# Designing a minibinder for SdhE

The starting design is an 88-residue minibinder set against a partly helical, arginine-rich patch of the FAD assembly factor SdhE from Rhodospirillales. All structures and binding outcomes here are computer predictions, not measurements.

Target: MDARRRRILFRARHRGTHETDLLVGGFVAETIGTLDEAGLDALEAVLELPDPDLFDWLTGRRAVPAEAETPMLRAMVDWTQARRGAGRG

Starting design: SALALLEKIFNKMDPEYIEEMARYFPSKERGSDFGKLVKKFTVDDLKDILDELDVEYDEVDEDDEDSIEEIRDMAYYYAFGYLYRRRQ

Predicted complex (target, then binder):
């Protein structure tokens, strides 16, 4: 894996809280190998969002506001929701 | 040493601000004196920090900005984490 992808994955997995590391890091680890440069740019933009907002959106505590919607953020939210739905019991 | 300089800055920082930094991804905190000092370190300084903390890292390509930023992010993260845990 090239240095850009390694840097992005490192930042995704070291967010400062265990659950944020798992959710954000998990999505990035699964998807980063297939992204082109535009996809990596979009991913970095999502990773710069405030973690409290990002965590609330990923867990469904708050809806993603229309002005924050991007395809990459939506993909991350959908991935997280699918995993939480699968783990419900 | 580079880690000792970071420790001096860390010890002067507002404890409430340190707790806020610990809650967020450290590389997002770019305006702190801690973050500003890490940005000024050479690749050798960054390696010295990681070596002192016994953290492994990939070979650095100094012609590749992403390679340099990877080791900078690592040095920032592990130094902050080390100093934060010692304060606990």
């Amino acid at each position: 894996m090239d240095a850009r992808r390694r840097r992005i994955l490192f930042r995704a997995r070291h967010r400062g809280t265990h659950e944020t590391d798992l959710l954000v890091g998990g999505f990035v680890a699964e998807t980063i190998g297939t992204l082109d440069e535009a996809g990596l740019d979009a991913l970095e933009a999502v990773l710069e969002l405030p973690d409290p907002d990002l965590f609330d959106w990923l867990t469904g505590r708050r809806a993603v506001p229309a002005e924050a919607e991007t395809p990459m953020l939506r993909a991350m939210v959908d991935w997280t929701q699918a995993r939480r739905g699968a783990g419900r019991g | 040493s580079a880690l000792a300089l970071l420790e001096k800055i860390f010890n002067k920082m507002d404890p409430e601000y340190i707790e806020e930094m610990a809650r967020y991804f450290p590389s997002k905190e770019r305006g702190s004196d801690f973050g500003k000092l890490v940005k000024k370190f050479t690749v050798d300084d960054l390696k010295d920090i990681l070596d002192e903390l016994d953290v492994e890292y990939d070979e650095v390509d100094e012609d590749d900005e992403d390679s340099i930023e990877e080791i900078r992010d690592m040095a920032y993260y592990y130094a902050f984490g080390y100093l934060y845990r010692r304060r606990q």

The binder's sixth helix lays D66, E70, D73, M74, Y77 and Y78 along the target from A3 to H14. Its third helix and the adjoining loops reach target R11, R15 and the region around D51.

## 1. Y77Q

Problem: Binder Y77, in the sixth helix, rests against target F10 and H14. Could Y77Q give a tighter predicted hold?

Solution: No, the predicted hold is far looser, and Y77 stays. The variant cannot be placed reliably, but losing an aromatic ring beside two target rings plausibly removes important packing.

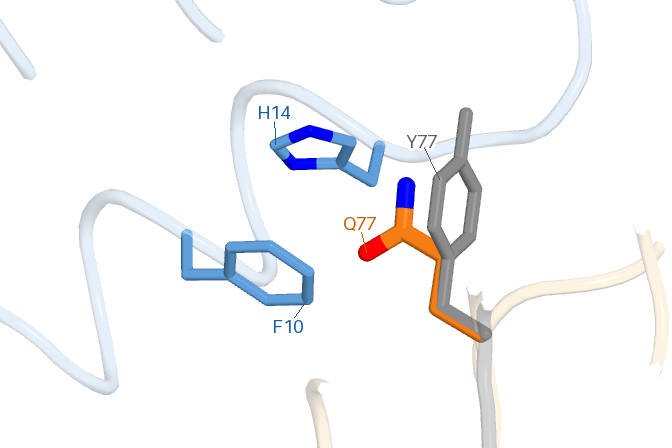
Y77Q laid onto the earlier design's pose, with the old side chain gray, the new one orange, and target F10 and H14 blue. In every panel, a dashed line is a polar contact in that particular model; the text goes by what most predictions agree on, which may be fewer bonds.

## 2. Y24F

Problem: Binder loop residue Y24 lies against target P52. Does Y24F make the modelled association less stable?

Solution: No, modelled stability is about the same, so Y24 remains. Phenylalanine only grazes target R15 and P52, while binder E69 and D73 gain contacts with target R7. The tyrosine hydroxyl seems dispensable.

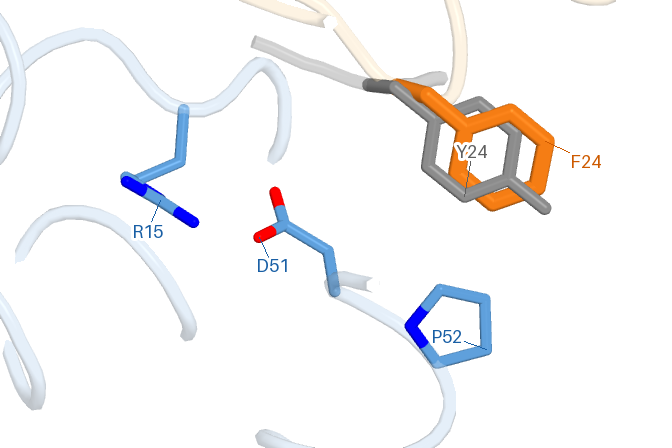
Y24F with target R15, D51 and P52.

## 3. D64E

Problem: Binder loop residue D64 just brushes target A3. Does D64E strengthen predicted binding?

Solution: No, predicted binding stays about the same, and the change is dropped. Glutamate makes no lasting target contact, which may be why lengthening the acid matters little.

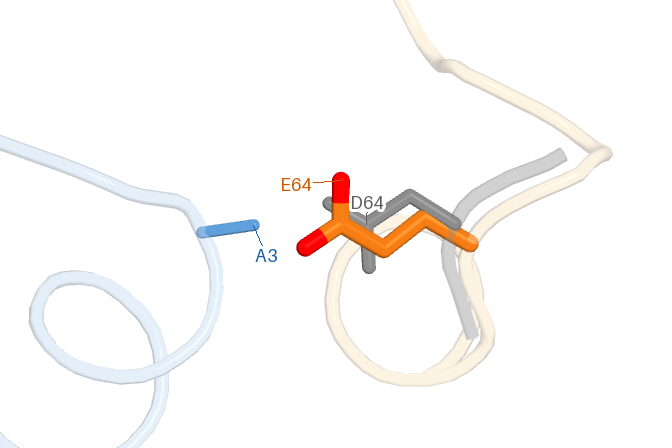
D64E with target A3.

## 4. F25D

Problem: Binder F25, in the third helix, nestles against target R11, H14 and R15. Suppose F25D were present. Would we expect a poorer binder?

Solution: Yes, a poorer one is predicted, so F25 stays. No dependable pose emerges. A small acid probably cannot replace the ring's broad packing, even with arginines nearby.

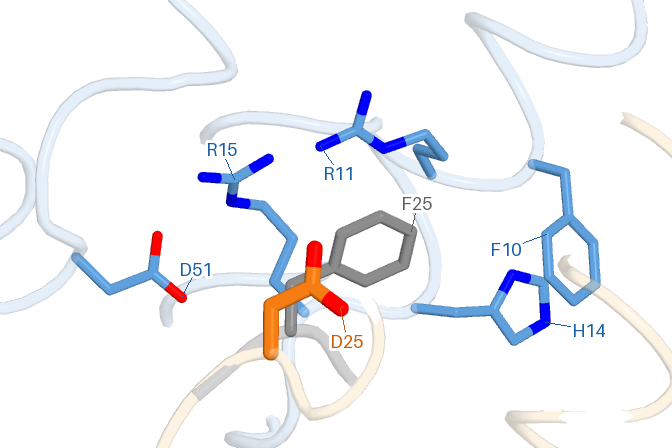
F25D with target F10, R11, H14, R15 and D51.

## 5. D64F

Problem: Binder D64 sits at the interface's edge, scarcely reaching target A3. Does D64F give better predicted affinity than the best design so far?

Solution: No, predicted affinity is poorer, and D64 stays. The variant's placement is uncertain, so contacts offer no explanation. Since glutamate is tolerated, this loop may prefer an acidic or polar residue.

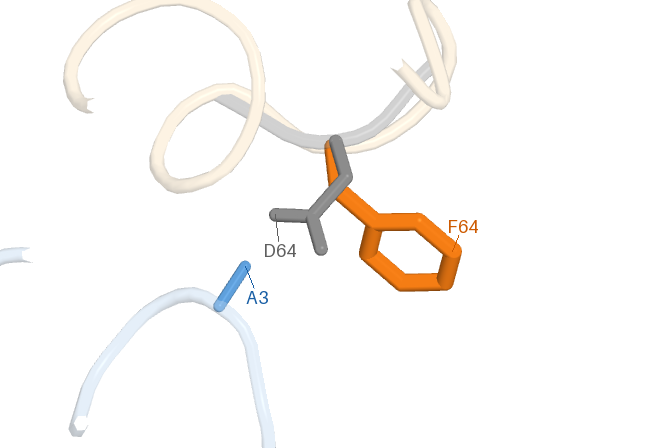
D64F with target A3.

## 6. E70L

Problem: Binder E70, in the sixth helix, forms a salt bridge with target R6 and leans on R7. Could E70L tighten the computed hold?

Solution: Yes, the computed hold is far tighter, and E70L is carried forward. Leucine contacts target R6, R7 and F10. Target R7 also gains packing from binder E69 and switches its salt bridge from binder D66 to D73. Arginine has a hydrocarbon stem beneath its charged tip, and these stems, together with F10, likely offer leucine a nonpolar seat.

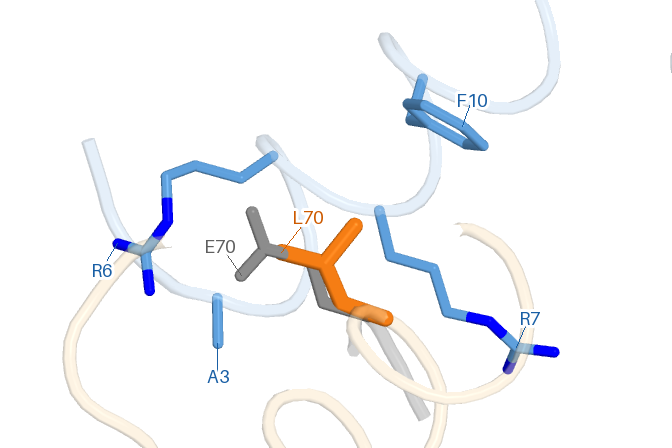
E70L with target A3, R6, R7 and F10.

## 7. D66I

Problem: Binder D66, early in the sixth helix, now touches target A3 and R4. Does D66I make the predicted association less stable?

Solution: No, predicted stability is similar, and the change is not kept. Isoleucine also reaches target R7, and binder D73 pairs with target R11. These gains may be offset as binder R30 nears the likewise positive target R7 and binder P26 loses contact with target R15.

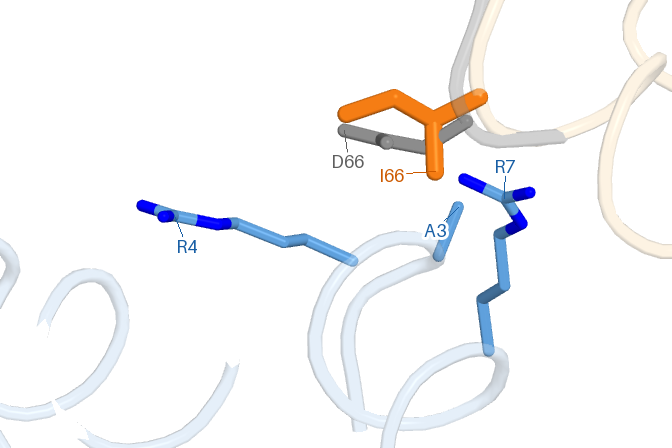
D66I with target A3, R4 and R7.

## 8. D66L

Problem: Binder D66 still lies against target A3 and R4. Does D66L strengthen modelled binding?

Solution: No, modelled binding gets weaker, so leucine is set aside. It touches the same residues, leaving the decline unexplained. Hydrophobicity alone appears insufficient here.

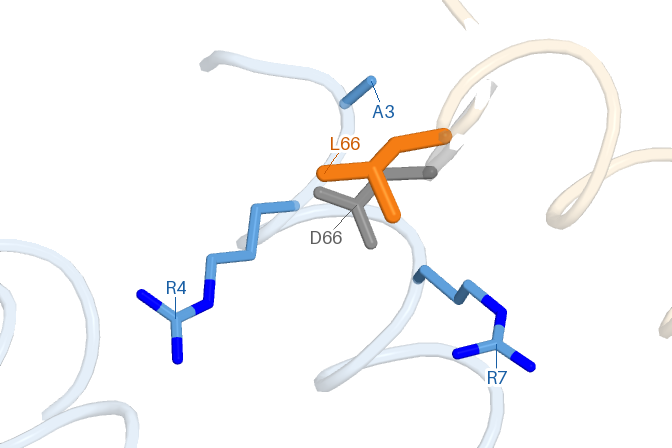
D66L with target A3, R4 and R7.

## 9. L70Y

Problem: Binder L70 sits among target R6, R7 and F10. With L70Y, would the design be a poorer predicted binder?

Solution: Yes, it is predicted to be poorer, and L70 stays. Tyrosine keeps the same partners, while binder R30 approaches target R7. That repulsion, or a less comfortable fit for the larger, more polar side chain, may be responsible.

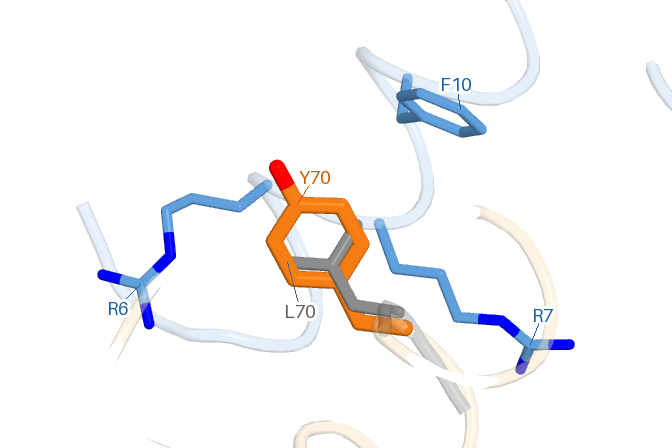
L70Y with target R6, R7 and F10.

## 10. L70Q

Problem: L70Q puts a polar amide where the binder's leucine meets target R6, R7 and F10. Does it improve computed affinity?

Solution: No, computed affinity is far poorer, so leucine remains. Glutamine retains only target R7. Binder D66 regains its salt bridge to that arginine, and binder P26 loses target R15. The result suggests that position 70 depends on nonpolar packing.

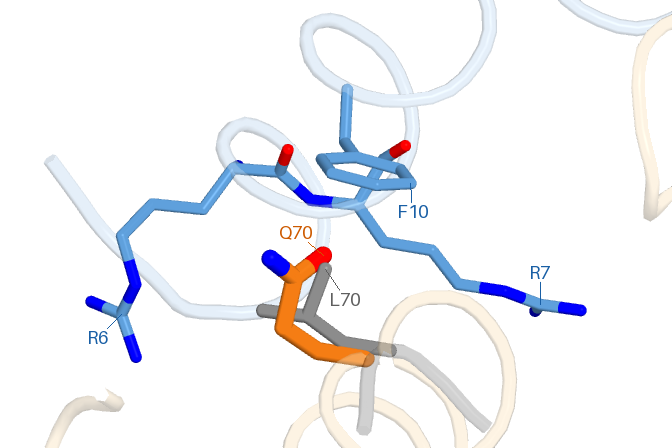
L70Q with target R6, R7 and F10.

## 11. S27D

Problem: Binder S27, in the third helix, makes glancing contact with target R15. Could S27D give a tighter predicted hold?

Solution: No, the predicted hold stays similar, and S27 is retained. Aspartate hydrogen-bonds to the backbone of target D51 but also approaches its negative charge, so the effects may cancel. Binder D73 gains a salt bridge with target R11, without evident net benefit.

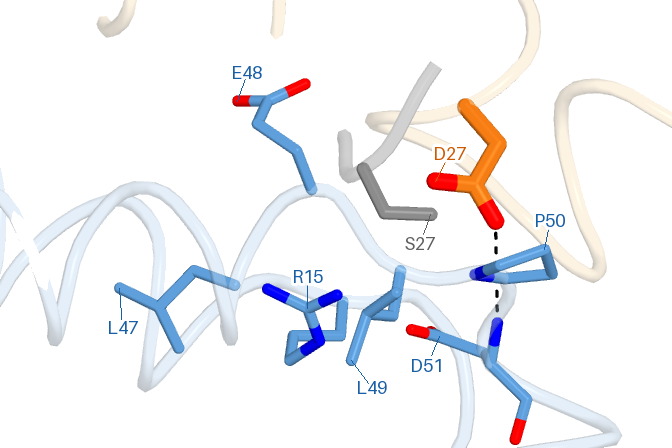
S27D with target R15 and the stretch from L47 to D51.

## 12. D66Y

Problem: Binder D66 contacts A3 and R4 on the target's helix. Does D66Y make the modelled association less stable?

Solution: No, the modelled association becomes more stable, and D66Y joins E70L in the best design so far. Tyrosine keeps both contacts and adds a hydrogen bond to target R4, while binder D73 forms a salt bridge with target R11. That bridge also appears in variants that bring no gain, so tyrosine's blend of packing and hydrogen bonding is the likelier cause.

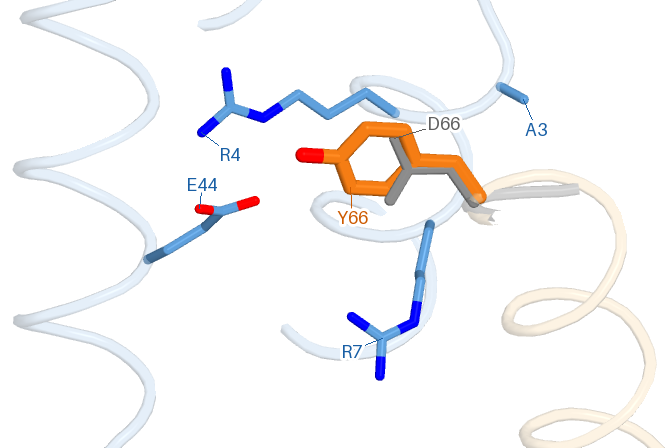
D66Y with target A3, R4, R7 and E44.

## 13. D73L

Problem: Binder D73, in the sixth helix, forms salt bridges with target R7 and R11 and presses against F10 and R11. Does D73L strengthen predicted binding?

Solution: No, predicted binding gets far weaker, and D73 stays. Leucine preserves the packing but loses both salt bridges, suggesting that charge is what counts here.

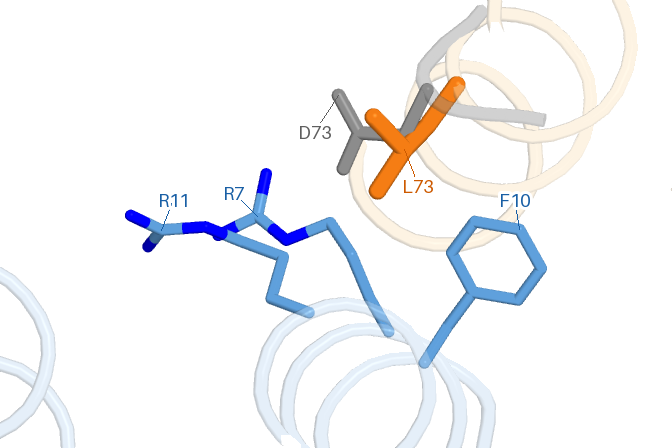
D73L with target R7, F10 and R11.

## 14. L70Q

Problem: With Y66 now in the binder, L70 still touches target R6, R7 and F10. Suppose L70Q were made in this setting. Would we expect a poorer binder?

Solution: Yes, a far poorer one is predicted, and L70 is kept. Glutamine again contacts only target R7. Binder Y66 apparently cannot make up for the lost packing.

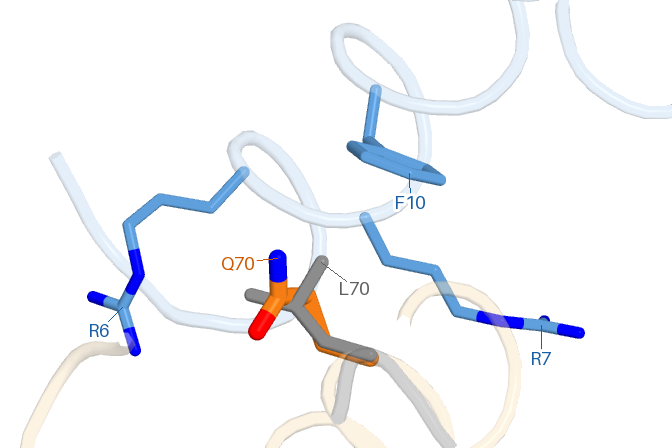
L70Q beside target R6, R7 and F10.

## 15. S67L

Problem: Binder S67, in the sixth helix, skims target A3. Does S67L give better computed affinity than the best design so far?

Solution: No, computed affinity is poorer, so serine stays. Leucine makes fuller contact with target A3, which does not account for the loss.

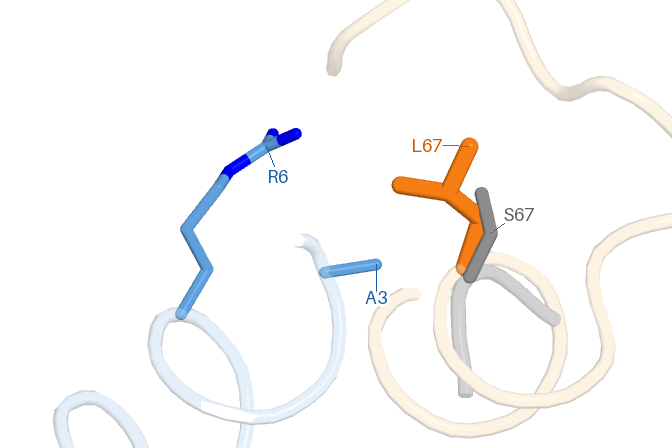
S67L with target A3 and R6.

## 16. D73Y

Problem: Binder D73 lies against target F10 while pairing with R7 and R11. Could D73Y tighten the predicted hold?

Solution: No, the predicted hold is far looser, and D73 remains. There is no trustworthy pose to inspect, but tyrosine, like leucine, lacks the negative charge that probably secures these arginines.

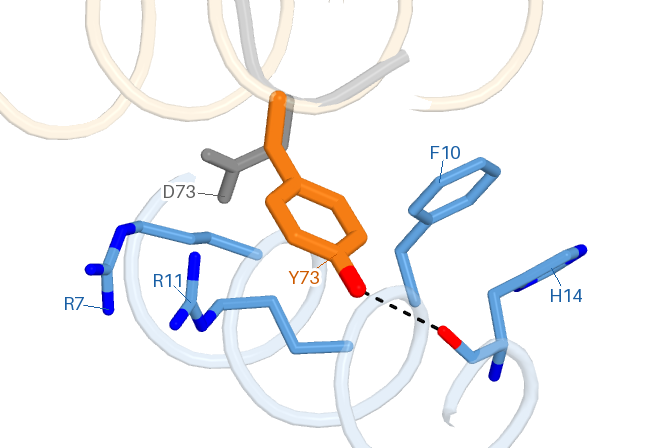
D73Y with target R7, F10, R11 and H14.

## What this target wants

The best design overall is D66Y + E70L, with a confidently modelled interface and far better predicted binding than the start.

Final design: SALALLEKIFNKMDPEYIEEMARYFPSKERGSDFGKLVKKFTVDDLKDILDELDVEYDEVDEDDEYSIELIRDMAYYYAFGYLYRRRQ

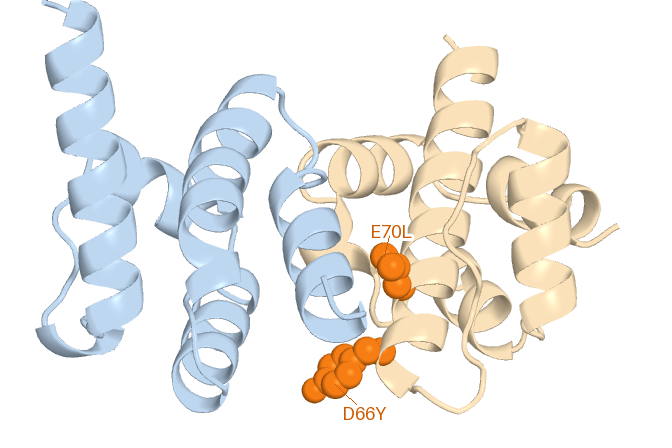
The final complex, with the target pale blue, the binder pale orange, and the changed side chains Y66 and L70 as orange spheres.

The predictions favor a binder whose sixth helix carries the interface with distinct chemistry at each turn. Position 66 does best with tyrosine, which both packs and hydrogen-bonds at target R4. Position 70 favors leucine against target R6, R7 and F10, position 73 an acid between target R7 and R11, and position 77 an aromatic ring against target F10 and H14. Binder M74 and Y78 also cover F10, while binder D58 and E29 pair with target R6 and R11 respectively, though no variant tests them.

The predictions argue against glutamine, glutamate or tyrosine at binder position 70, uncharged replacements at 73, and glutamine at 77. They also disfavor aspartate for binder F25, at least in the starting design, and phenylalanine at 64 or leucine at 66 or 67. Overall, they favor meeting this target's arginines with an acid where salt bridges can be shared, as at 73, and with a well-fitting nonpolar side chain where packing is on offer, as at 70.